Side chains at the interface of a minibinder and a Roseivivax protein

Our target is an invasion associated locus B family protein from Roseivivax, with this sequence: MTMRLTHLALIAAMSAAPAFAQDATTGTTPEAEAPAGAAQDQGTEAPAGETAAPEAQTGDADEGVQNALDTGEAVNAQPDQDRTFIKSEEGEWQVECVRLPDGSEGPCQLFQLLEAAEGNPVAEARIFKVEGGGQVVAGANMIVPLETLLTQKLTIAVDNGQAKRYDFAFCTQIGCIARIGFTQEDVNQFRRGAVARVSIVPALAPDQQVVTEMSLSGFTAGFDALEPIQTQ

Our starting design is a minibinder of 75 residues: MKARITVDDKYVYVYIEDPKGNIYRFVLRREFLETPFFFFGTNGFDFLGILLRPEGEDKYKLEIFFNDDYYVYRN

A model of the two together, with the target as the first chain:
């Protein structure tokens, strides 16, 4: 149990991942020009004959300040708000949920950053609950570095139990992803276990393994707090 | 936002074109979709969340969370 994280970030939404395609949407927008002063009559006068005179303009910003001396902006700018939020923290797990457009809670998953023995972050574990999936009661995305030897798969072993291997499904700029379905027995192992070792093989050092520890502290409380994703 | 779900006897094919023109394609084995395909992330500019799950024989529901917007598609 080492590792007190160096960060105090409640949320590790830092996957600064230039994922796929962020370009290709280059459109030039023509300038719009449509000055249309729809003046409204604000004079509350008695009806006095017919006269309709739109408004005057007002001069402002008259003299004085050079642009070069302006300093920044109103504080009202809102940086990108995260589209996810941390609903709760349970042991080493965070319950992270999507925020729907109306501000309410969308789907949630457990999140844990996985570190190698020196405390270096290596992978992410994201686990969600499933209802209606037959023998599958939970799913996971395990996200590992791009330089992973994919043909050696991802391996998970809980405590001293038997290791299981899982295929990678696809890669993005944030990493390669093993997409996993867990049975009730798998979840029960996580509930009872202390740590799961998650292992990958580096592509540039195929005779080695990188082993990370996925703490199971808080797994039961975190998993029980998840609203299941329904499938039919 | 444009999306299409196509299904054959082994796979589900998902095509998504987001409002900025980026295209995402997934080919998923039907036998593994008892676990919903649930993924979300950011490319530094946009958030994209995807949830695909079965709703019956050969029927799938695709939910897309793109920034402040939410979309639902069904085949």
């Amino acid at each position: 149990m080492t590792m007190r994280l160096t960060h105090l970030a409640l949320i590790a939404a830092m996957s600064a991942a230039p994922a796929f395609a962020q370009d290709a949407t280059t459109g030039t927008t023509p300038e719009a020009e449509a000055p249309a002063g729809a003046a409204q009559d604000q004079g509350t006068e008695a009806p006095a004959g017919e006269t309709a005179a739109p408004e005057a303009q007002t001069g402002d910003a008259d003299e004085g300040v050079q642009n070069a001396l302006d300093t920044g902006e109103a504080v009202n700018a809102q940086p990108d708000q995260d589209r996810t939020f941390i609903k709760s923290e349970e042991g080493e797990w965070q319950v992270e949920c999507v925020r729907l457009p109306d501000g309410s809670e969308g789907p949630c998953q457990l999140f844990q950053l996985l570190e190698a023995a020196e405390g270096n972050p290596v992978a992410e574990a994201r686990i969600f609950k499933v209802e209606g999936g037959g023998q599958v009661v939970a799913g996971a995305n395990m996200i590992v570095p791009l330089e992973t030897l994919l043909t050696q798969k991802l391996t998970i072993a809980v405590d001293n139990g038997q290791a299981k291997r899982y295929d990678f499904a696809f890669c993005t700029q944030i990493g390669c992803i093993a997409r996993i379905g867990f049975t009730q027995e798998d979840v029960n192992q996580f509930r009872r276990g202390a740590v799961a070792r998650v292992s990958i093989v580096p592509a540039l050092a195929p005779d080695q393994q990188v082993v990370t520890e996925m703490s199971l502290s808080g797994f039961t409380a975190g998993f029980d707090a998840l609203e299941p994703i329904q499938t039919q | 936002m444009k999306a299409r779900i196509t299904v054959d006897d082994k796979y589900v094919y998902v095509y998504i074109e987001d409002p900025k023109g980026n295209i995402y394609r997934f080919v998923l084995r039907r036998e593994f979709l008892e676990t919903p395909f649930f993924f979300f992330g950011t490319n530094g500019f946009d958030f994209l969340g995807i949830l695909l799950r079965p709703e019956g024989e050969d029927k799938y529901k695709l939910e897309i969370f793109f920034n402040d917007d939410y979309y639902v598609y069904r085949n």

The site lies mostly on the target's strands. It offers hydrophobic side chains such as V98, L100, F128 and F170, alongside polar ones such as Q109, N141 and R179. Target loops add R83, P101, Q173 and I174, and the end of the chain adds I229 to Q232. Every structure and every verdict on binding here comes from computation, and none has been measured.

At each step we make one substitution in the best design so far, which I will call the parent sequence. A substitution stays only if it improves on that parent.

We begin with N to Q at position 67, in a binder loop. The starting design cannot be placed reliably on the target, so we cannot say what N67 touches. Introduce this substitution and what you get is a predicted decline in binding. The placement is still uncertain with the longer amide, leaving no contacts to explain the result, and we keep N67.

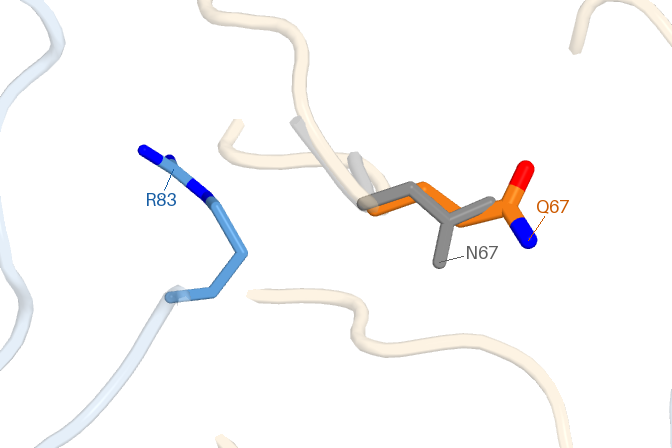
N to Q at position 67 near target R83, with the old side chain in gray, the new one in orange and target residues in blue. These views use one predicted model apiece and draw its polar contacts as dashes; the text counts only contacts that most of the models share.

Next is F to W at position 38, on the binder's fourth strand, again with no trustworthy contacts to start from. This variant behaves as a compromised binder in the prediction. It also lacks a reliable pose, so poor accommodation of the larger ring is only a guess. F38 stays.

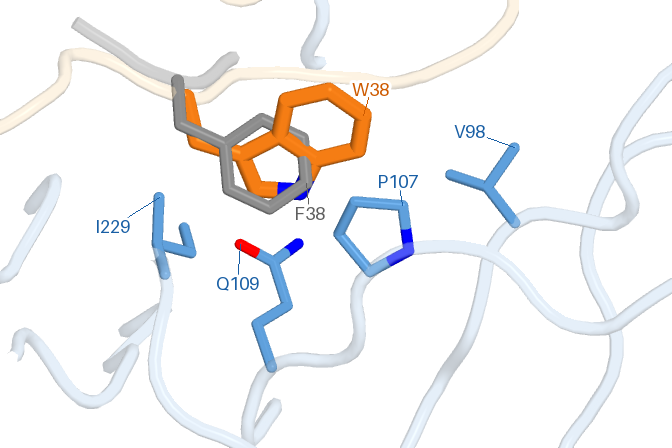
F to W at position 38, with target V98, P107, Q109 and I229.

Now take F to D at position 45, a loop residue whose contacts are likewise unknown. The modeled complex suggests that this substitution tightens binding relative to the parent sequence. The binder now has a pose we can interpret, although D45 makes no consistent contact with the target. Perhaps a small, charged residue suits this loop better than a greasy ring. We carry D45 forward.

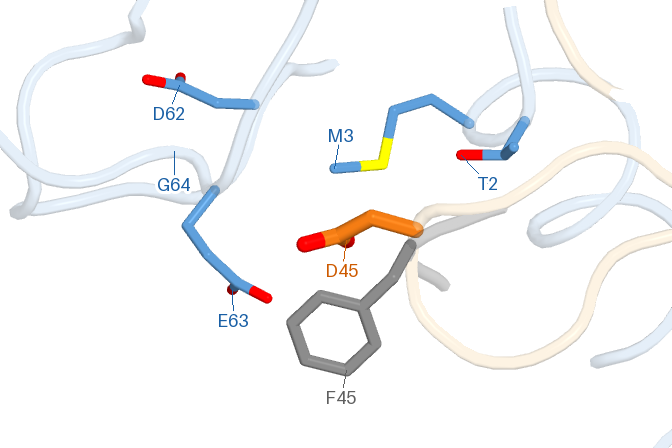
F to D at position 45, with target T2, M3, D62, E63 and G64.

The next step is T to I at position 35. This loop threonine rests against target F128 and G181, and its backbone hydrogen bonds to target R179. Carrying isoleucine, the binder is predicted to bind better than the parent sequence. The pose shifts, and I35 keeps those interactions while adding packing against target R179 and I180. Both side chains are beta-branched, so the likely gain comes from trading a hydroxyl for more hydrocarbon beside a largely nonpolar surface. I35 joins the parent sequence.

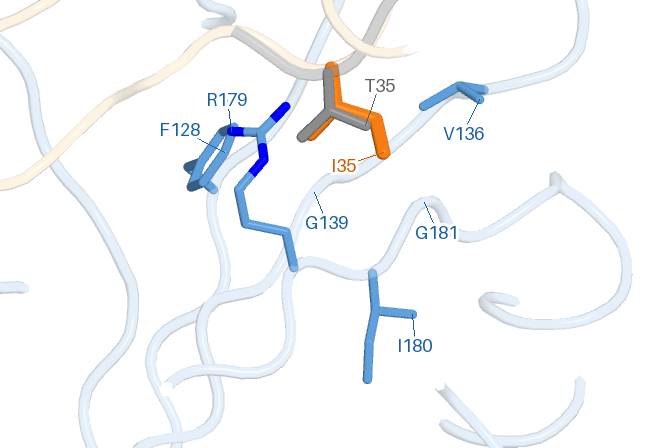
T to I at position 35, with target F128, V136, G139 and R179 to G181.

On the fifth strand we try D to N at position 46, where the aspartate has no lasting contact with the target. Placed in the parent sequence, this substitution leaves predicted binding where it was. The pose differs, but N46 finds no partner either, which suggests that the charge here matters little. We keep D46.

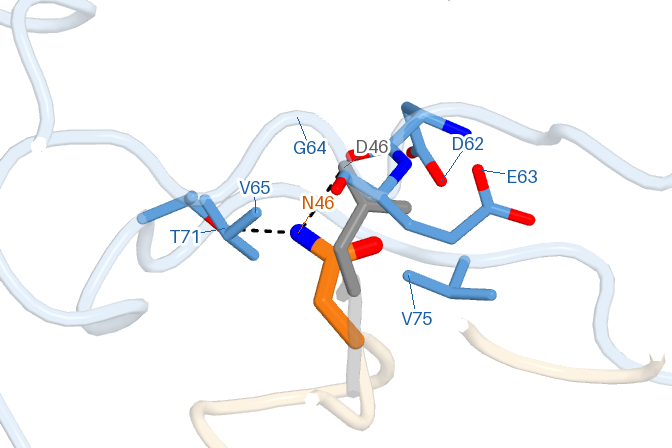
D to N at position 46, with target D62 to V65, T71 and V75.

Consider D to P at position 69, on the seventh strand, where the aspartate just grazes target P101. In this variant, predicted recognition of the target is far poorer than in the parent sequence. The pose shifts, yet P69 grazes the same residue, so the cause probably lies within the binder. Proline restricts the backbone and has no amide hydrogen to donate, and either feature could disturb a strand. D69 stays.

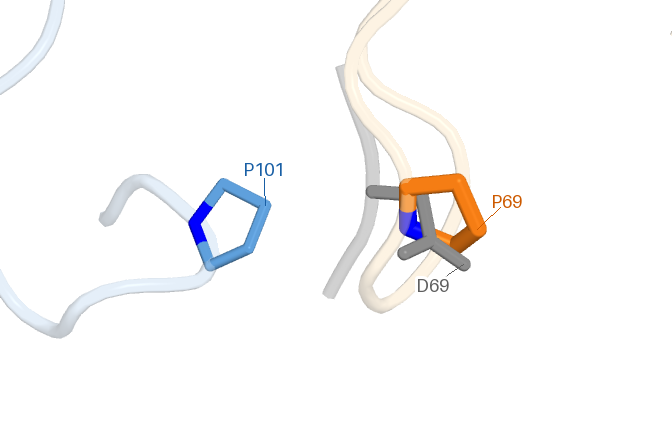
D to P at position 69, with target P101.

Next door we make D to G at position 68, a loop residue that also brushes target P101. Introduce glycine and what you get is an improvement in computed binding. The binder sits differently, with G68 lightly touching target R83 and P101. Such faint contacts hardly explain the gain. Glycine can adopt backbone angles that other residues find costly, so it may ease the turn between strands. We carry G68 forward.

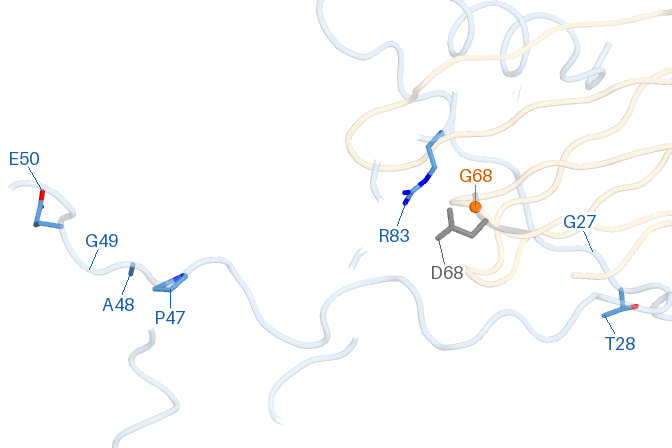
D to G at position 68, with target G27, T28, P47 to E50 and R83.

Now comes F to W at position 65, on the sixth strand. The phenylalanine lies against target V98, L100 and P107. In the model, this variant behaves as a severely compromised binder. W65 reaches the same residues, but the binder takes a different pose. A reasonable inference is that this hydrophobic patch accepts the larger indole only at a cost to the overall fit. We keep F65.

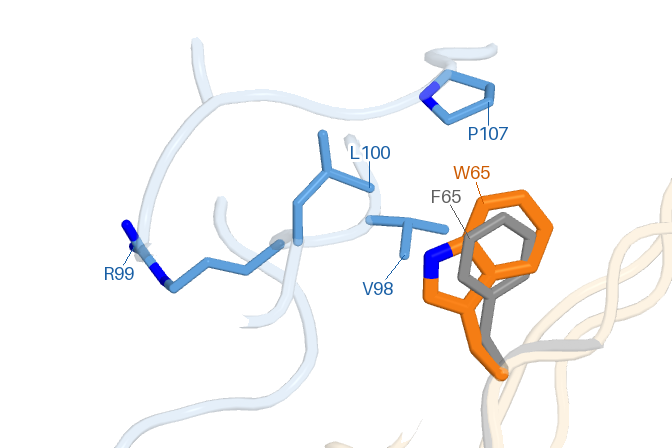
F to W at position 65, with target V98, R99, L100 and P107.

Back on the fourth strand, we try T to R at position 42, where the threonine has no stable partner on the target. The modeled complex suggests that this greatly loosens binding. R42 does form a salt bridge with target D82, but the pose shifts. Binder F38 loses its backbone hydrogen bond to target Q109, and binder F39 loses its packing against target N141 and F170. The new charge pair seems to draw the strand away from more valuable interactions, and T42 stays.

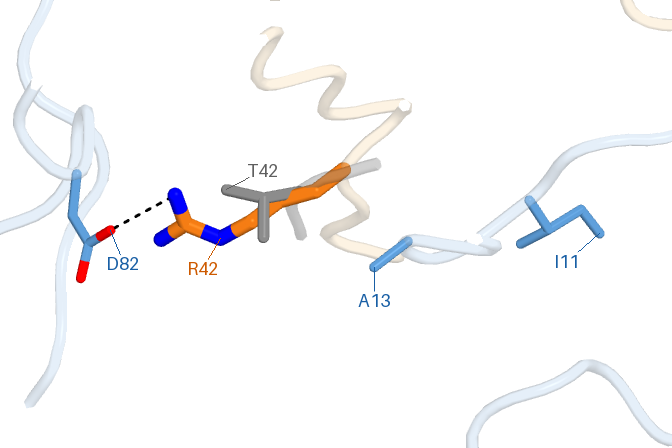
T to R at position 42, with target I11, A13 and D82.

From the same unengaged threonine, we try T to M at position 42. Carrying methionine, the binder is expected to bind much like the parent sequence. M42 brushes target L5, and as the pose shifts, binder E34 gains packing against target V136 while binder F38 loses it against target C108. These changes may offset each other. Since a long side chain is tolerated, arginine's trouble probably comes from its charged end more than its length. We still keep T42.

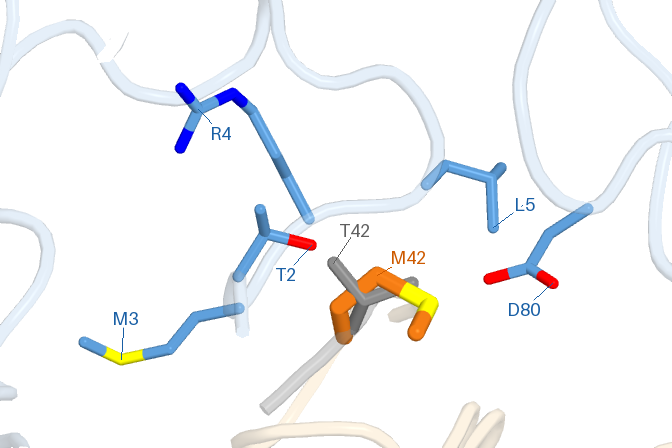
T to M at position 42, with target T2 to L5 and D80.

We move to the third strand for R to N at position 25, where the arginine makes no persistent contact with the target. This substitution leaves modeled binding about where the parent sequence has it. The pose changes, but N25 is no more engaged, so this side chain appears to contribute little to the interface. R25 remains.

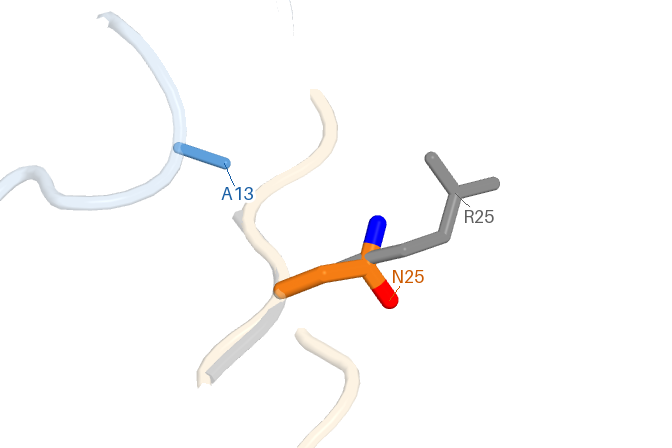
R to N at position 25, with target A13.

Our next substitution is F to M at position 65, replacing the ring that sits against target V98, L100 and P107. In this variant, computed recognition of the target is poorer than in the parent sequence. In a different pose, M65 holds on to target V98 and L100 but exchanges P107 for P101. With both a larger ring and a flexible chain falling short, the patch seems to prefer phenylalanine's particular size and shape. F65 stays.

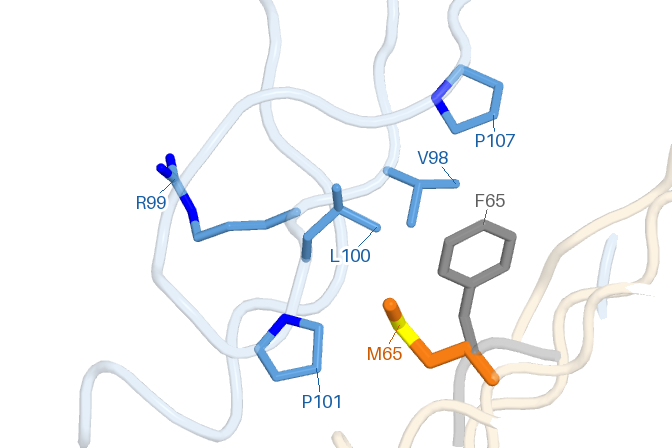
F to M at position 65, with target V98 to P101 and P107.

Then we have V to E at position 27, a third-strand residue with no regular target contact. Introduce glutamate and what you get is essentially no shift in predicted binding. The binder is posed differently, and E27 also goes without a partner. Presumably the added charge can remain in water. We keep V27.

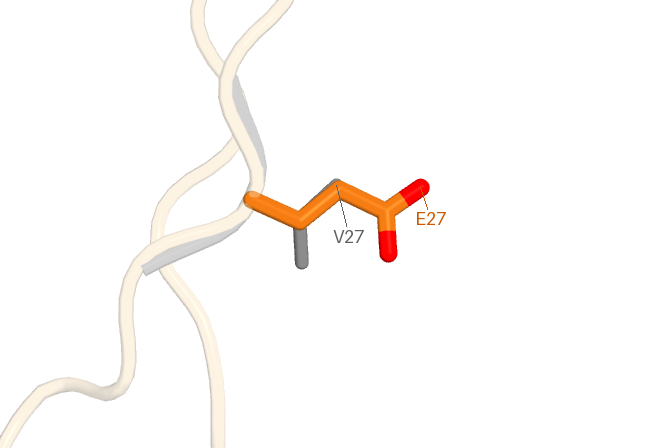
V to E at position 27, with no target residue close enough to be drawn.

In the binder's helix we make F to S at position 32. The phenylalanine interacts through its backbone, which hydrogen bonds to target R179. This variant behaves as an improved binder in the prediction. S32 keeps the same bond in a different pose, so its contacts do not account for the gain. Removing a bulky ring that had no packing role on the target may let the helix settle more comfortably. S32 enters the parent sequence.

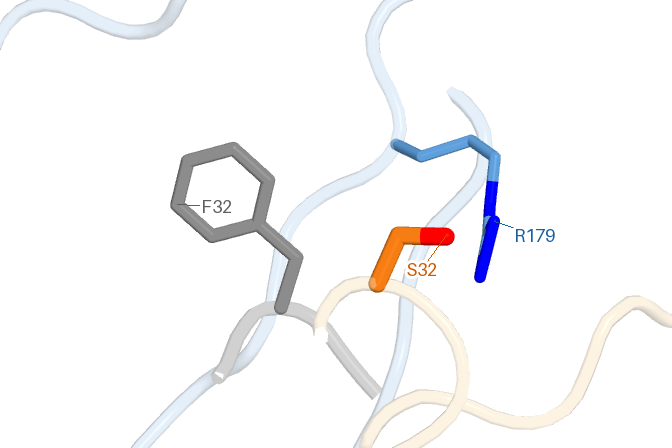
F to S at position 32, with target R179.

Now take P to I at position 54, on the fifth strand, where the proline shares a backbone-to-backbone hydrogen bond with target Q232. The modeled complex suggests that this substitution does not appreciably change binding. In its new pose, I54 retains that bond, packs against target Q232 and adds a backbone hydrogen bond to target T231. Extra contacts at the very end of the target chain may be worth little if that end is mobile. We keep P54.

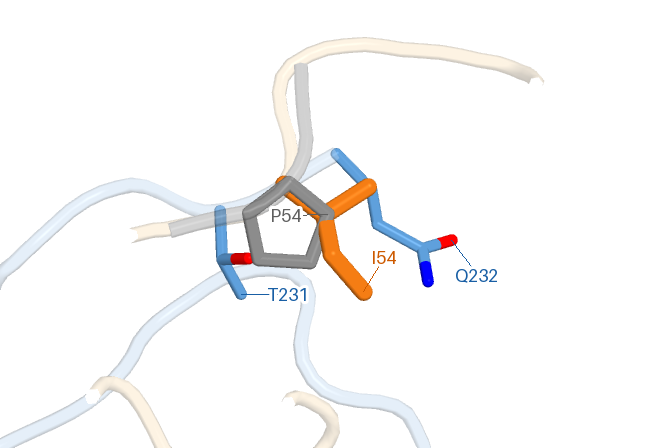
P to I at position 54, with target T231 and Q232.

Next is G to M at position 41, on the fourth strand, where the glycine has no sustained contact with the target. Carrying methionine, the binder is predicted to bind better than the parent sequence. The pose changes, and M41 nestles against target Q173 and I174. Its flexible, nonpolar side chain probably covers loop surface that glycine cannot reach, and it may also support the strand better. We carry M41 forward.

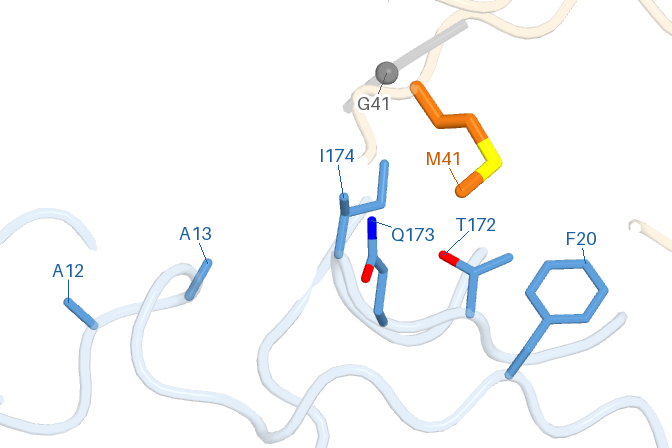
G to M at position 41, with target A12, A13, F20 and T172 to I174.

We turn to Y to W at position 24, on the third strand, where the tyrosine lightly touches target F20. Placed in the parent sequence, tryptophan shifts predicted binding unfavorably. W24 has no consistent target contact, and the pose moves. Binder M41 gains packing against target T172, but binder L28 loses its packing against target R179. Binder T42 also loses the backbone hydrogen bond it makes to target Q173 in this parent. The bigger ring may be unsettling its neighbors, and Y24 stays.

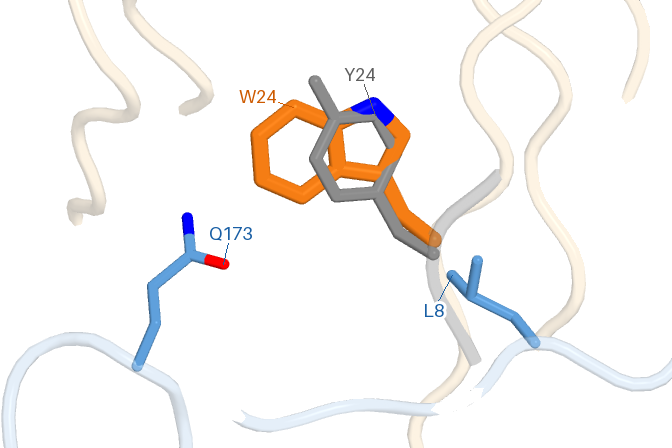
Y to W at position 24, with target L8 and Q173.

The best design overall therefore carries S32, I35, M41, D45 and G68. It is predicted to bind far better than the starting design, and its interface is modeled with confidence. Here is its sequence: MKARITVDDKYVYVYIEDPKGNIYRFVLRRESLEIPFFFFMTNGDDFLGILLRPEGEDKYKLEIFFNGDYYVYRN

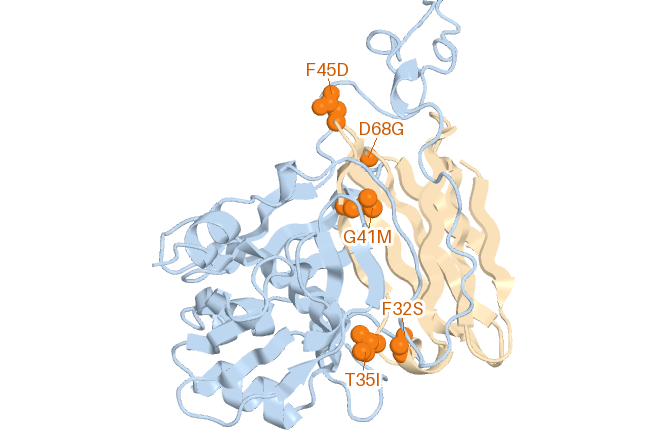
The whole final complex, with the target in pale blue, the binder in pale orange and the side chains that differ from the start as orange spheres.

So what does this target want from a binder? The predictions favor a hydrophobic run from binder positions 35 to 41. Isoleucine at 35 and proline at 36 cover target F128 while their backbones hydrogen bond to target R179. Binder F37 and F39 meet target F170, binder F38 and F40 lie against the surface around target Q109, and methionine at 41 extends the packing to target Q173 and I174. Of this run, positions 35, 38 and 41 have direct comparisons behind them, and the rest we read from the modeled interface.

Beyond that stretch, the predictions favor phenylalanine at binder position 65, against target V98, L100 and P107. Asparagines at 43 and 67 supply hydrogen bonds to target Q173 and R83, respectively. Serine at 32 and aspartate at 45 are preferred to phenylalanine, and glycine suits the loop at 68.

The predictions argue against tryptophan at binder positions 24, 38 and 65, methionine at 65, glutamine at 67, proline in the strand at 69 and arginine at 42. Above all, they favor keeping the central hydrophobic run seated, even if that means passing up a new salt bridge.